# Side-chain edits in a nanobody directed at a CPCC domain-containing protein

The target is a cysteine-rich CPCC domain-containing protein from Bacteroidota: MDKTNKTKCACCGFLTLDIDVISDICPVCFWQKDFYQEEHIDDSGGPNLVSLREARENFKSFGAIEERFVNLVRPPKKDEIKE

The starting binder is a nanobody (VHH): EVQLVESGGGVVQPGGSLRLSCAASGFTISHYFMHWVRQAPGKGPEWVSSISGRSGLTLYADSVKGRFTISRDNSKNTLYLQMNSLRPEDTALYYCARTRNFRLELLLQGIGFDYSSQGTLVTVSS

Structure prediction before any mutation:
């Protein structure tokens, strides 16, 4: 199986995360995939120090879930923008 | 029966290069976060670099940015660290490690790893 299906990052919405992994970091916004925080959008108690709601606001403002990660992320690639 | 076996250490002059390898068995490295950590004589562990799961996000400590490159070969289930422009302060025991989650605050302290290799010594001296 050499093809991988991507799924949308809960923070930035780009197709950056592999559907078959439990945990990974989005290379565009630095959101770490976590089922609990994605189901509880105001909770900051997971692998991400900010809640999903805060992460989404931060991404819109300066391009990452927290300012300290702005220089660690990249713009989405063409194949990551697709619906 | 997770195992991480590193190799490639040695003695090199300042400005030289080395490539470390970390062969993994018992798990698929692209499903986890993989890290390089070093410990200089008389000091605590220092996080060097990480690569995330399938996304392949690479991260580096400021002290090695631009000089070191983390990579992996998924077909060989092997993690690499290419070290260029080596300096005497890079002298340390280098080991690879695995985590399920990325917790930068723990990595910066050199803790929180599921499994770690035994380490390979890199000595940079003239």
């Amino acid at each position: 199986m050499d093809k991988t299906n991507k799924t949308k990052c809960a923070c930035c919405g780009f197709l950056t995360l592999d559907i078959d992994v439990i945990s990974d970091i989005c290379p565009v916004c630095f959101w770490q995939k976590d089922f609990y925080q994605e189901e509880h959008i105001d909770d900051s108690g997971g692998p991400n120090l900010v809640s999903l709601r805060e992460a989404r606001e931060n991404f819109k403002s300066f391009g990452a879930i927290e300012e300290r990660f702005v220089n660690l992320v990249r713009p989405p690639k063409k194949d990551e923008i697709k619906e | 029966e997770v195992q991480l076996v590193e190799s490639g250490g040695g003695v090199v002059q300042p400005g030289g290069s080395l490539r470390l390898s970390c062969a993994a068995s018992g798990f698929t490295i692209s499903h986890y976060f993989m890290h390089w950590v070093r410990q200089a004589p008389g000091k605590g562990p220092e996080w060097v670099s990480s690569i995330s799961g399938r996304s392949g996000l690479t991260l580096y400590a400021d002290s090695v940015k631009g000089r070191f490159t983390i990579s992996r070969d998924n077909s060989k289930n092997t993690l690499y660290l290419q070290m260029n422009s080596l300096r005497p302060e890079d002298t340390a025991l280098y080991y690879c490690a695995r985590t399920r989650n990325f917790r930068l605050e723990l990595l910066l302290q050199g803790i929180g790893f599921d499994y770690s290799s035994q380490g390979t010594l890199v000595t940079v001296s003239s």

The site consists mostly of loops. At its centre, target S23 and D24 offer hydrogen bonds beside a hydrophobic patch of I25, P27 and F30. The target's acidic D18 and D20 and helical R68, F69 and L72 extend this surface. Residues are numbered sequentially along each chain, without an antibody numbering scheme. All structures and binding outcomes described here come from computation rather than measurement.

## Round 1: F33W and N101G

With F33W and N101G together, predicted affinity decreases. In the starting binder, F33 lies against target S23, D24 and I25, and N101 hydrogen-bonds to target S23. The variant cannot be placed reliably, and neither edit can be blamed alone.

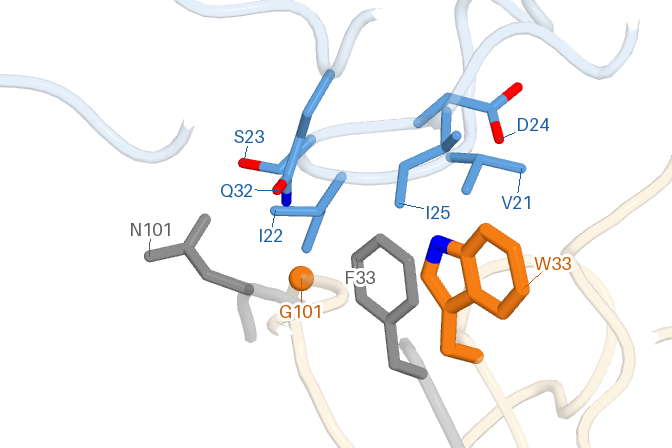
F33W and N101G near target S23, D24 and I25, with old side chains gray, new ones orange and target residues blue. In every panel, a dashed line is a polar contact in that particular model; only those that persist from model to model count as bonds in the text.

## Round 2: L57V

L57V increases predicted affinity and is carried forward. Like leucine, valine covers target I25, P27 and F30. Binder S52 and R103 gain contact with target I25 and P47 respectively, although binder N101 loses its hydrogen bond. The shorter side chain may let its neighbours settle closer.

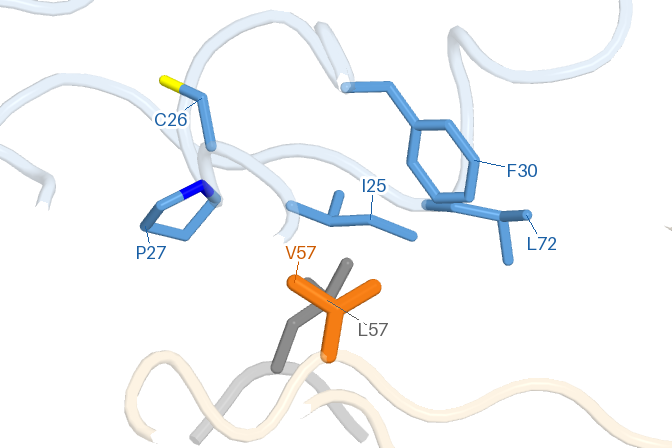
L57V beside target I25, P27 and F30.

## Round 3: S55H

S55H sharply decreases predicted affinity. The serine hydrogen-bonds to target D24 and the backbone of I25, whereas the histidine variant has no dependable pose. A ring probably cannot fit where the small hydroxyl does.

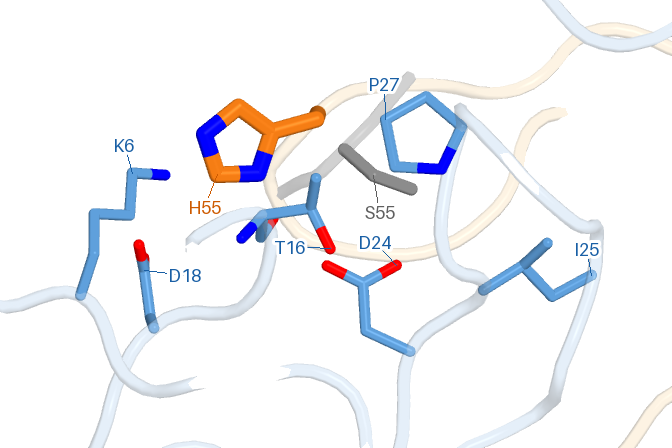
S55H laid onto the earlier design's pose, near target D24, I25 and P27.

## Round 4: L59Y and R103D

Combining L59Y with R103D produces a large decrease in predicted affinity. Beforehand, binder L59 rests on target F30 and L72, and binder R103 on target P47. The new arrangement is uncertain, so added bulk, reversed charge or both could be responsible.

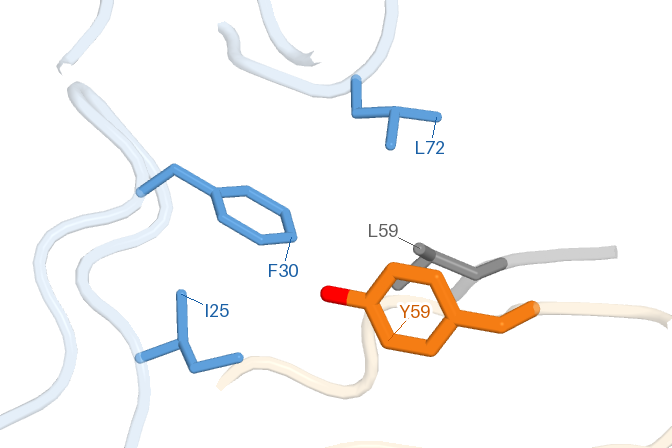
L59Y beside target I25, F30 and L72.

## Round 5: S55F

With S55F, predicted affinity falls steeply. No reliable pose emerges, but a phenyl ring cannot reproduce the serine hydroxyl's bonds to target D24 and I25. As with histidine, size may also matter.

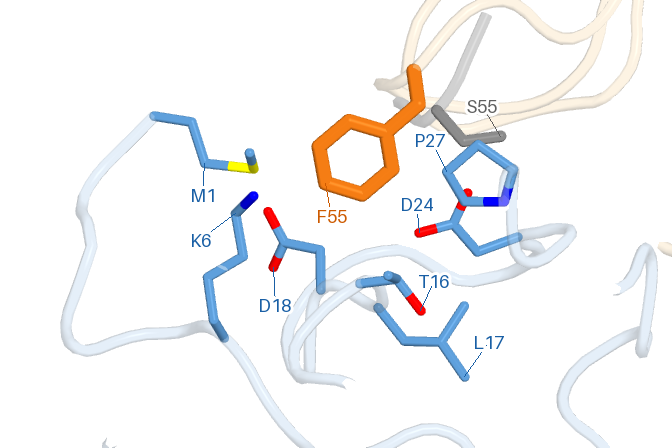
S55F near target D18, D24 and P27.

## Round 6: N101L

N101L raises predicted affinity and joins L57V in the best design so far. Asparagine only grazes target S23, Q32 and P47, and leucine likewise just brushes S23 and Q32, so direct contacts explain little. Binder E105 now meets target L49, which may reflect an adjustment of the nanobody's third binding loop.

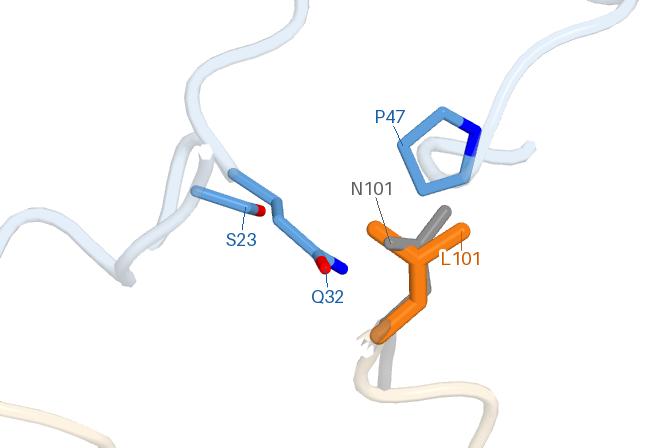
N101L near target S23, Q32 and P47.

## Round 7: F33L

F33L lowers predicted affinity. Phenylalanine lies against target D24 and I25, while leucine scarcely reaches I25. Contacts elsewhere are both gained and lost, with binder V57 leaving target F30. The broad ring seems to fill this space better.

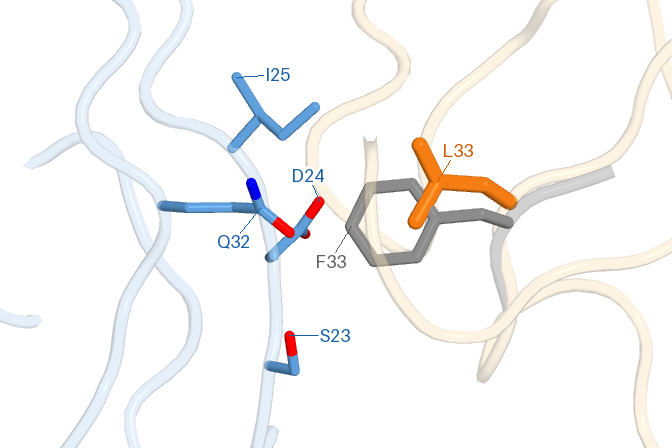
F33L beside target D24 and I25.

## Round 8: S52D and R103F

When S52D accompanies R103F, predicted affinity decreases greatly. Binder S52 normally hydrogen-bonds to target D24 and touches I25, while binder R103 only skims target P47. Aspartate could repel target D24, but paired edits and an unresolved pose leave this a conjecture.

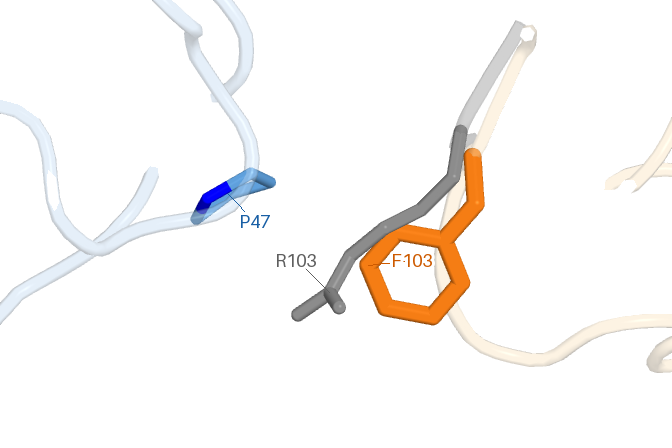
R103F laid onto the earlier design's pose, near target P47.

## Round 9: F33I

After F33I, predicted affinity decreases. Isoleucine retains contact with target I25 but not D24, and binder V57 again leaves target F30. A new backbone hydrogen bond from binder R100 to target S23 apparently does not compensate. Neither branched aliphatic residue replaces the ring.

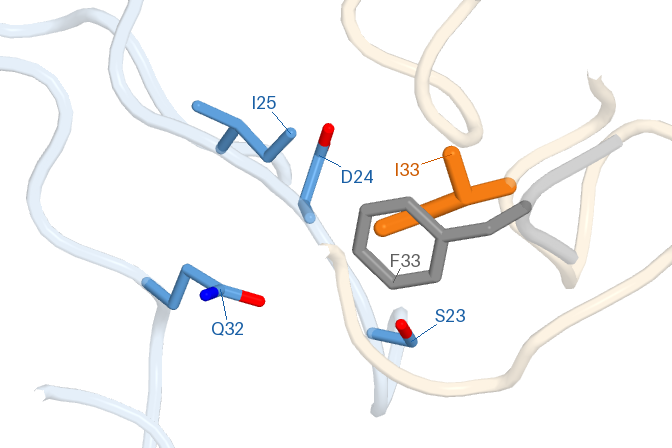
F33I beside target S23, D24 and I25.

## Round 10: L104Q

L104Q brings a decrease in predicted affinity. Leucine sits against target F69, whereas the polar glutamine makes only glancing contact with R68 and F69. Binder L59 and F102 also lose target L72 and F30 respectively, suggesting that the leucine helps seat this hydrophobic flank.

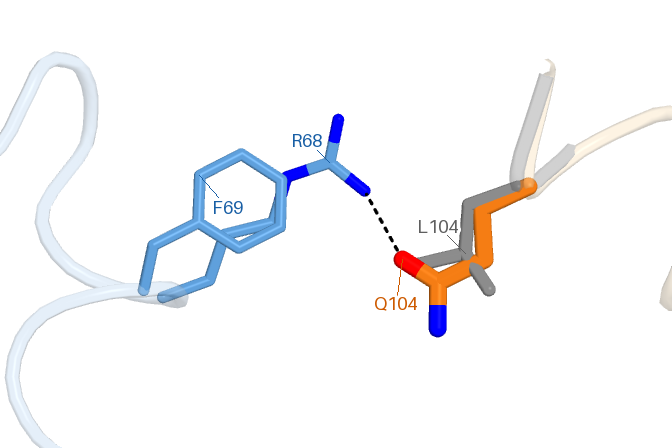
L104Q beside target R68 and F69.

## Round 11: G53S

With G53S, predicted affinity increases, and the edit is retained. Serine preserves glycine's backbone hydrogen bond to target D24 and adds side-chain bonds to D24 and the backbone of S23. Its hydroxyl appears to satisfy nearby polar groups at little cost in space.

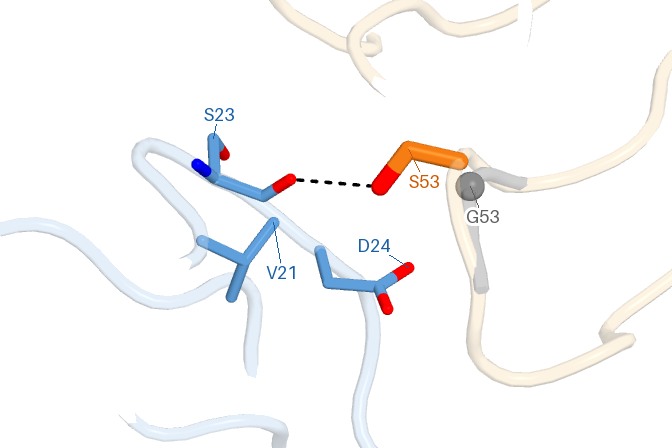
G53S beside target S23 and D24.

## Round 12: H31N and F33Y

H31N and F33Y together increase predicted affinity, and both enter the best design so far. Tyrosine keeps the ring's packing against target S23, D24, I25 and Q32, adding hydrogen bonds to S23, Q32 and the D24 backbone. Binder position 31 has no stable target contact before or after. Tyrosine is therefore the likelier contributor, although no variant isolates it.

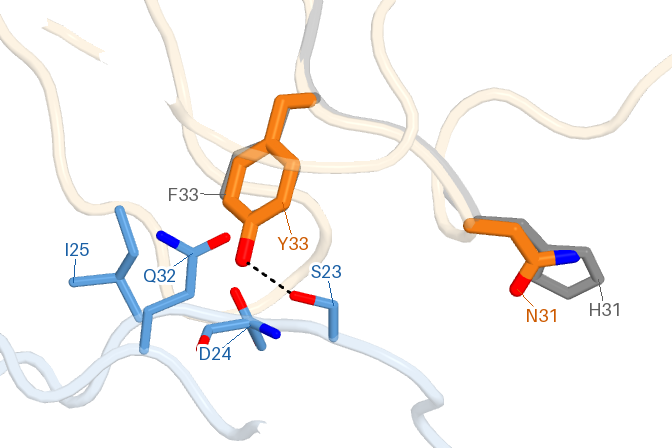
F33Y and H31N, shown with target S23, D24, I25 and Q32.

## Round 13: S53R

S53R causes a large drop in predicted affinity. Arginine gains packing against target V21 and S23 but gives up the side-chain hydrogen bond to D24. Binder Y33 also loses its hold on target D24, so the long side chain probably disturbs the surrounding network.

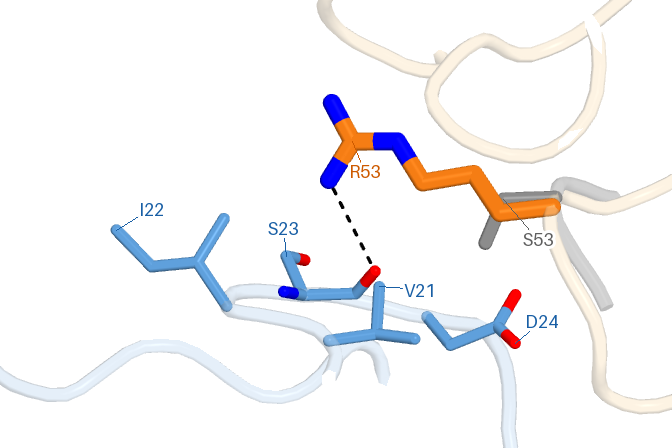
S53R beside target V21, S23 and D24.

## Round 14: L59F

With L59F, predicted affinity decreases markedly. Leucine spans target F30 and L72, while phenylalanine contacts I25 and F30 and leaves L72. Binder F102 loses target F30 as well. An aromatic ring may be the wrong shape here, consistent with the variant containing L59Y.

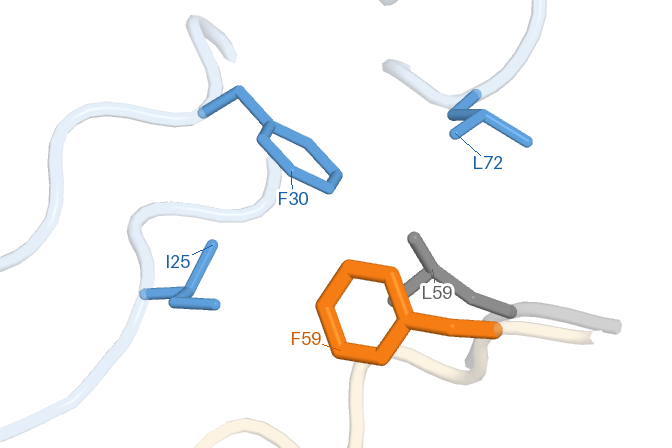
L59F beside target I25, F30 and L72.

## Round 15: Y33K

Y33K greatly reduces predicted affinity. Tyrosine's packing and hydrogen bonds around target S23, D24 and Q32 give way to a complex with no trustworthy geometry. Flexible, charged lysine presumably cannot stand in for a flat ring bearing a hydroxyl.

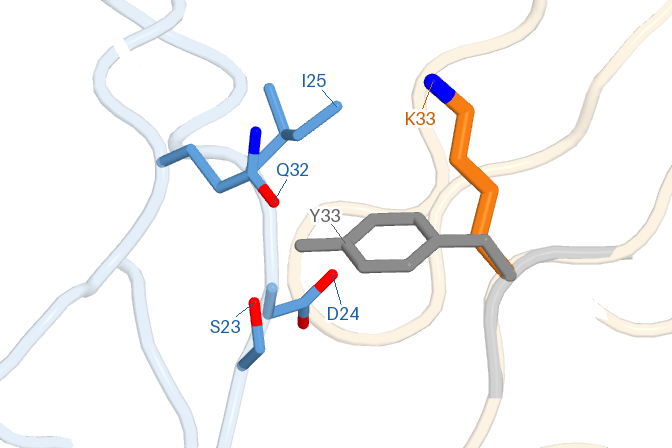
Y33K laid onto the earlier design's pose, near target S23, D24, I25 and Q32.

## Round 16: R54H and T58D

The pair R54H and T58D decreases predicted affinity substantially. Histidine still touches target D18 and V21 but lacks arginine's salt bridges to D18 and D20. Binder position 58 loses only a marginal contact with target L72. Lost charge pairing is a plausible cause, though adding an aspartate against an acidic site may contribute.

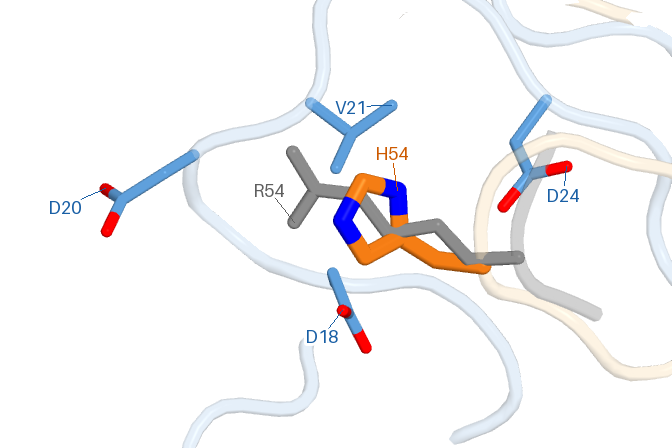
R54H beside target D18, D20, V21 and D24.

## Round 17: F102H

After F102H, predicted affinity is much lower. Histidine maintains packing against target I25 and the backbone hydrogen bond to Q32, but loses F30. Binder S55 also parts from target P27. Burying a polar ring in this hydrophobic patch may be costly.

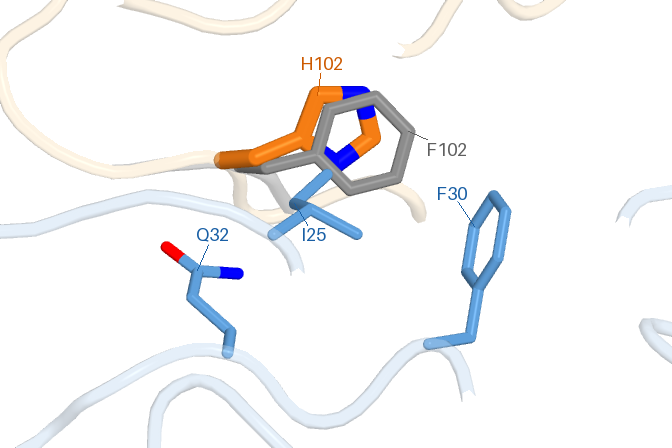
F102H beside target I25, F30 and Q32.

## Round 18: S55M and T58S

S55M with T58S strongly decreases predicted affinity. Methionine touches target L17 and D24 and keeps the backbone bond to D24, but the hydroxyl's bonds disappear. Binder positions 58 and 59 both lose contact with target L72. Although the edits are not separated, the result agrees with the other bulky replacements of binder S55.

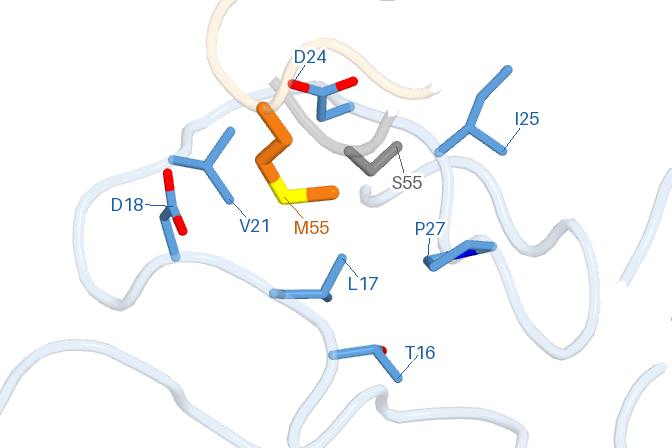
S55M near target L17, D24 and I25.

## Round 19: F102L

F102L leaves predicted affinity essentially unchanged and is not adopted. Like histidine, leucine keeps the contacts with target I25 and Q32 while losing F30. That loss alone therefore cannot explain the histidine result, and hydrophobicity seems to matter more here than aromaticity.

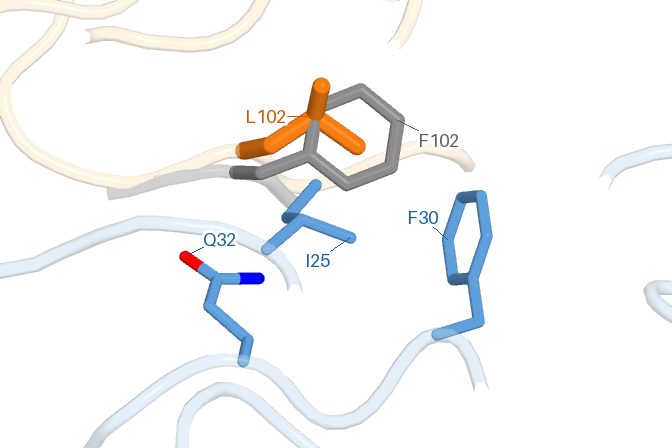
F102L beside target I25, F30 and Q32.

## The design with H31N, F33Y, G53S, L57V and N101L

The best design overall, from round 12, has far higher predicted affinity than the start and a confidently modelled interface: EVQLVESGGGVVQPGGSLRLSCAASGFTISNYYMHWVRQAPGKGPEWVSSISSRSGVTLYADSVKGRFTISRDNSKNTLYLQMNSLRPEDTALYYCARTRLFRLELLLQGIGFDYSSQGTLVTVSS

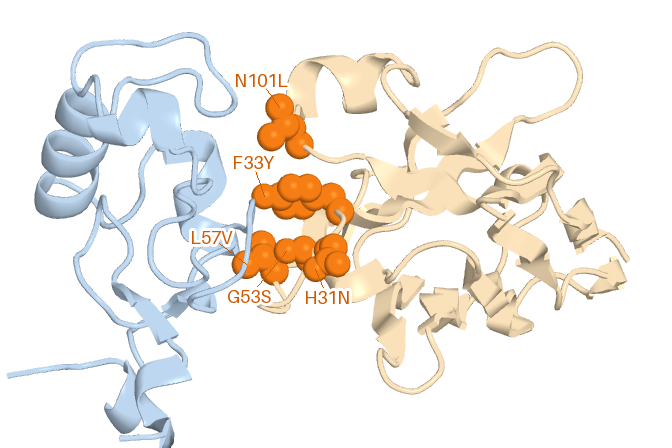
The whole final complex, with the target pale blue, the binder pale orange and side chains that differ from the start as orange spheres.

## What this target wants from a binder

The predictions favor a close hydrogen-bond network around target S23 and D24, supplied by small serines at binder positions 53 and 55 and an aromatic ring, preferably tyrosine, at 33. They also support keeping binder S52 and R54, the latter pairing with target D18 and D20, although both are tested only in double edits.

Beside this polar centre, they favor nonpolar binder side chains: compact valine at 57 on the I25, P27 and F30 patch, leucine at 59 across target F30 and L72, phenylalanine or leucine at 102 against target I25, and leucine at 104 against target F69. Leucine is also preferred at binder position 101, despite little direct contact.

The binder changes predicted to be unfavorable are bulk at 53 or 55, aliphatic or charged residues at 33, an aromatic ring at 59, polar residues at 102 or 104 and, less certainly, added negative charge or loss of the positive charge at 54.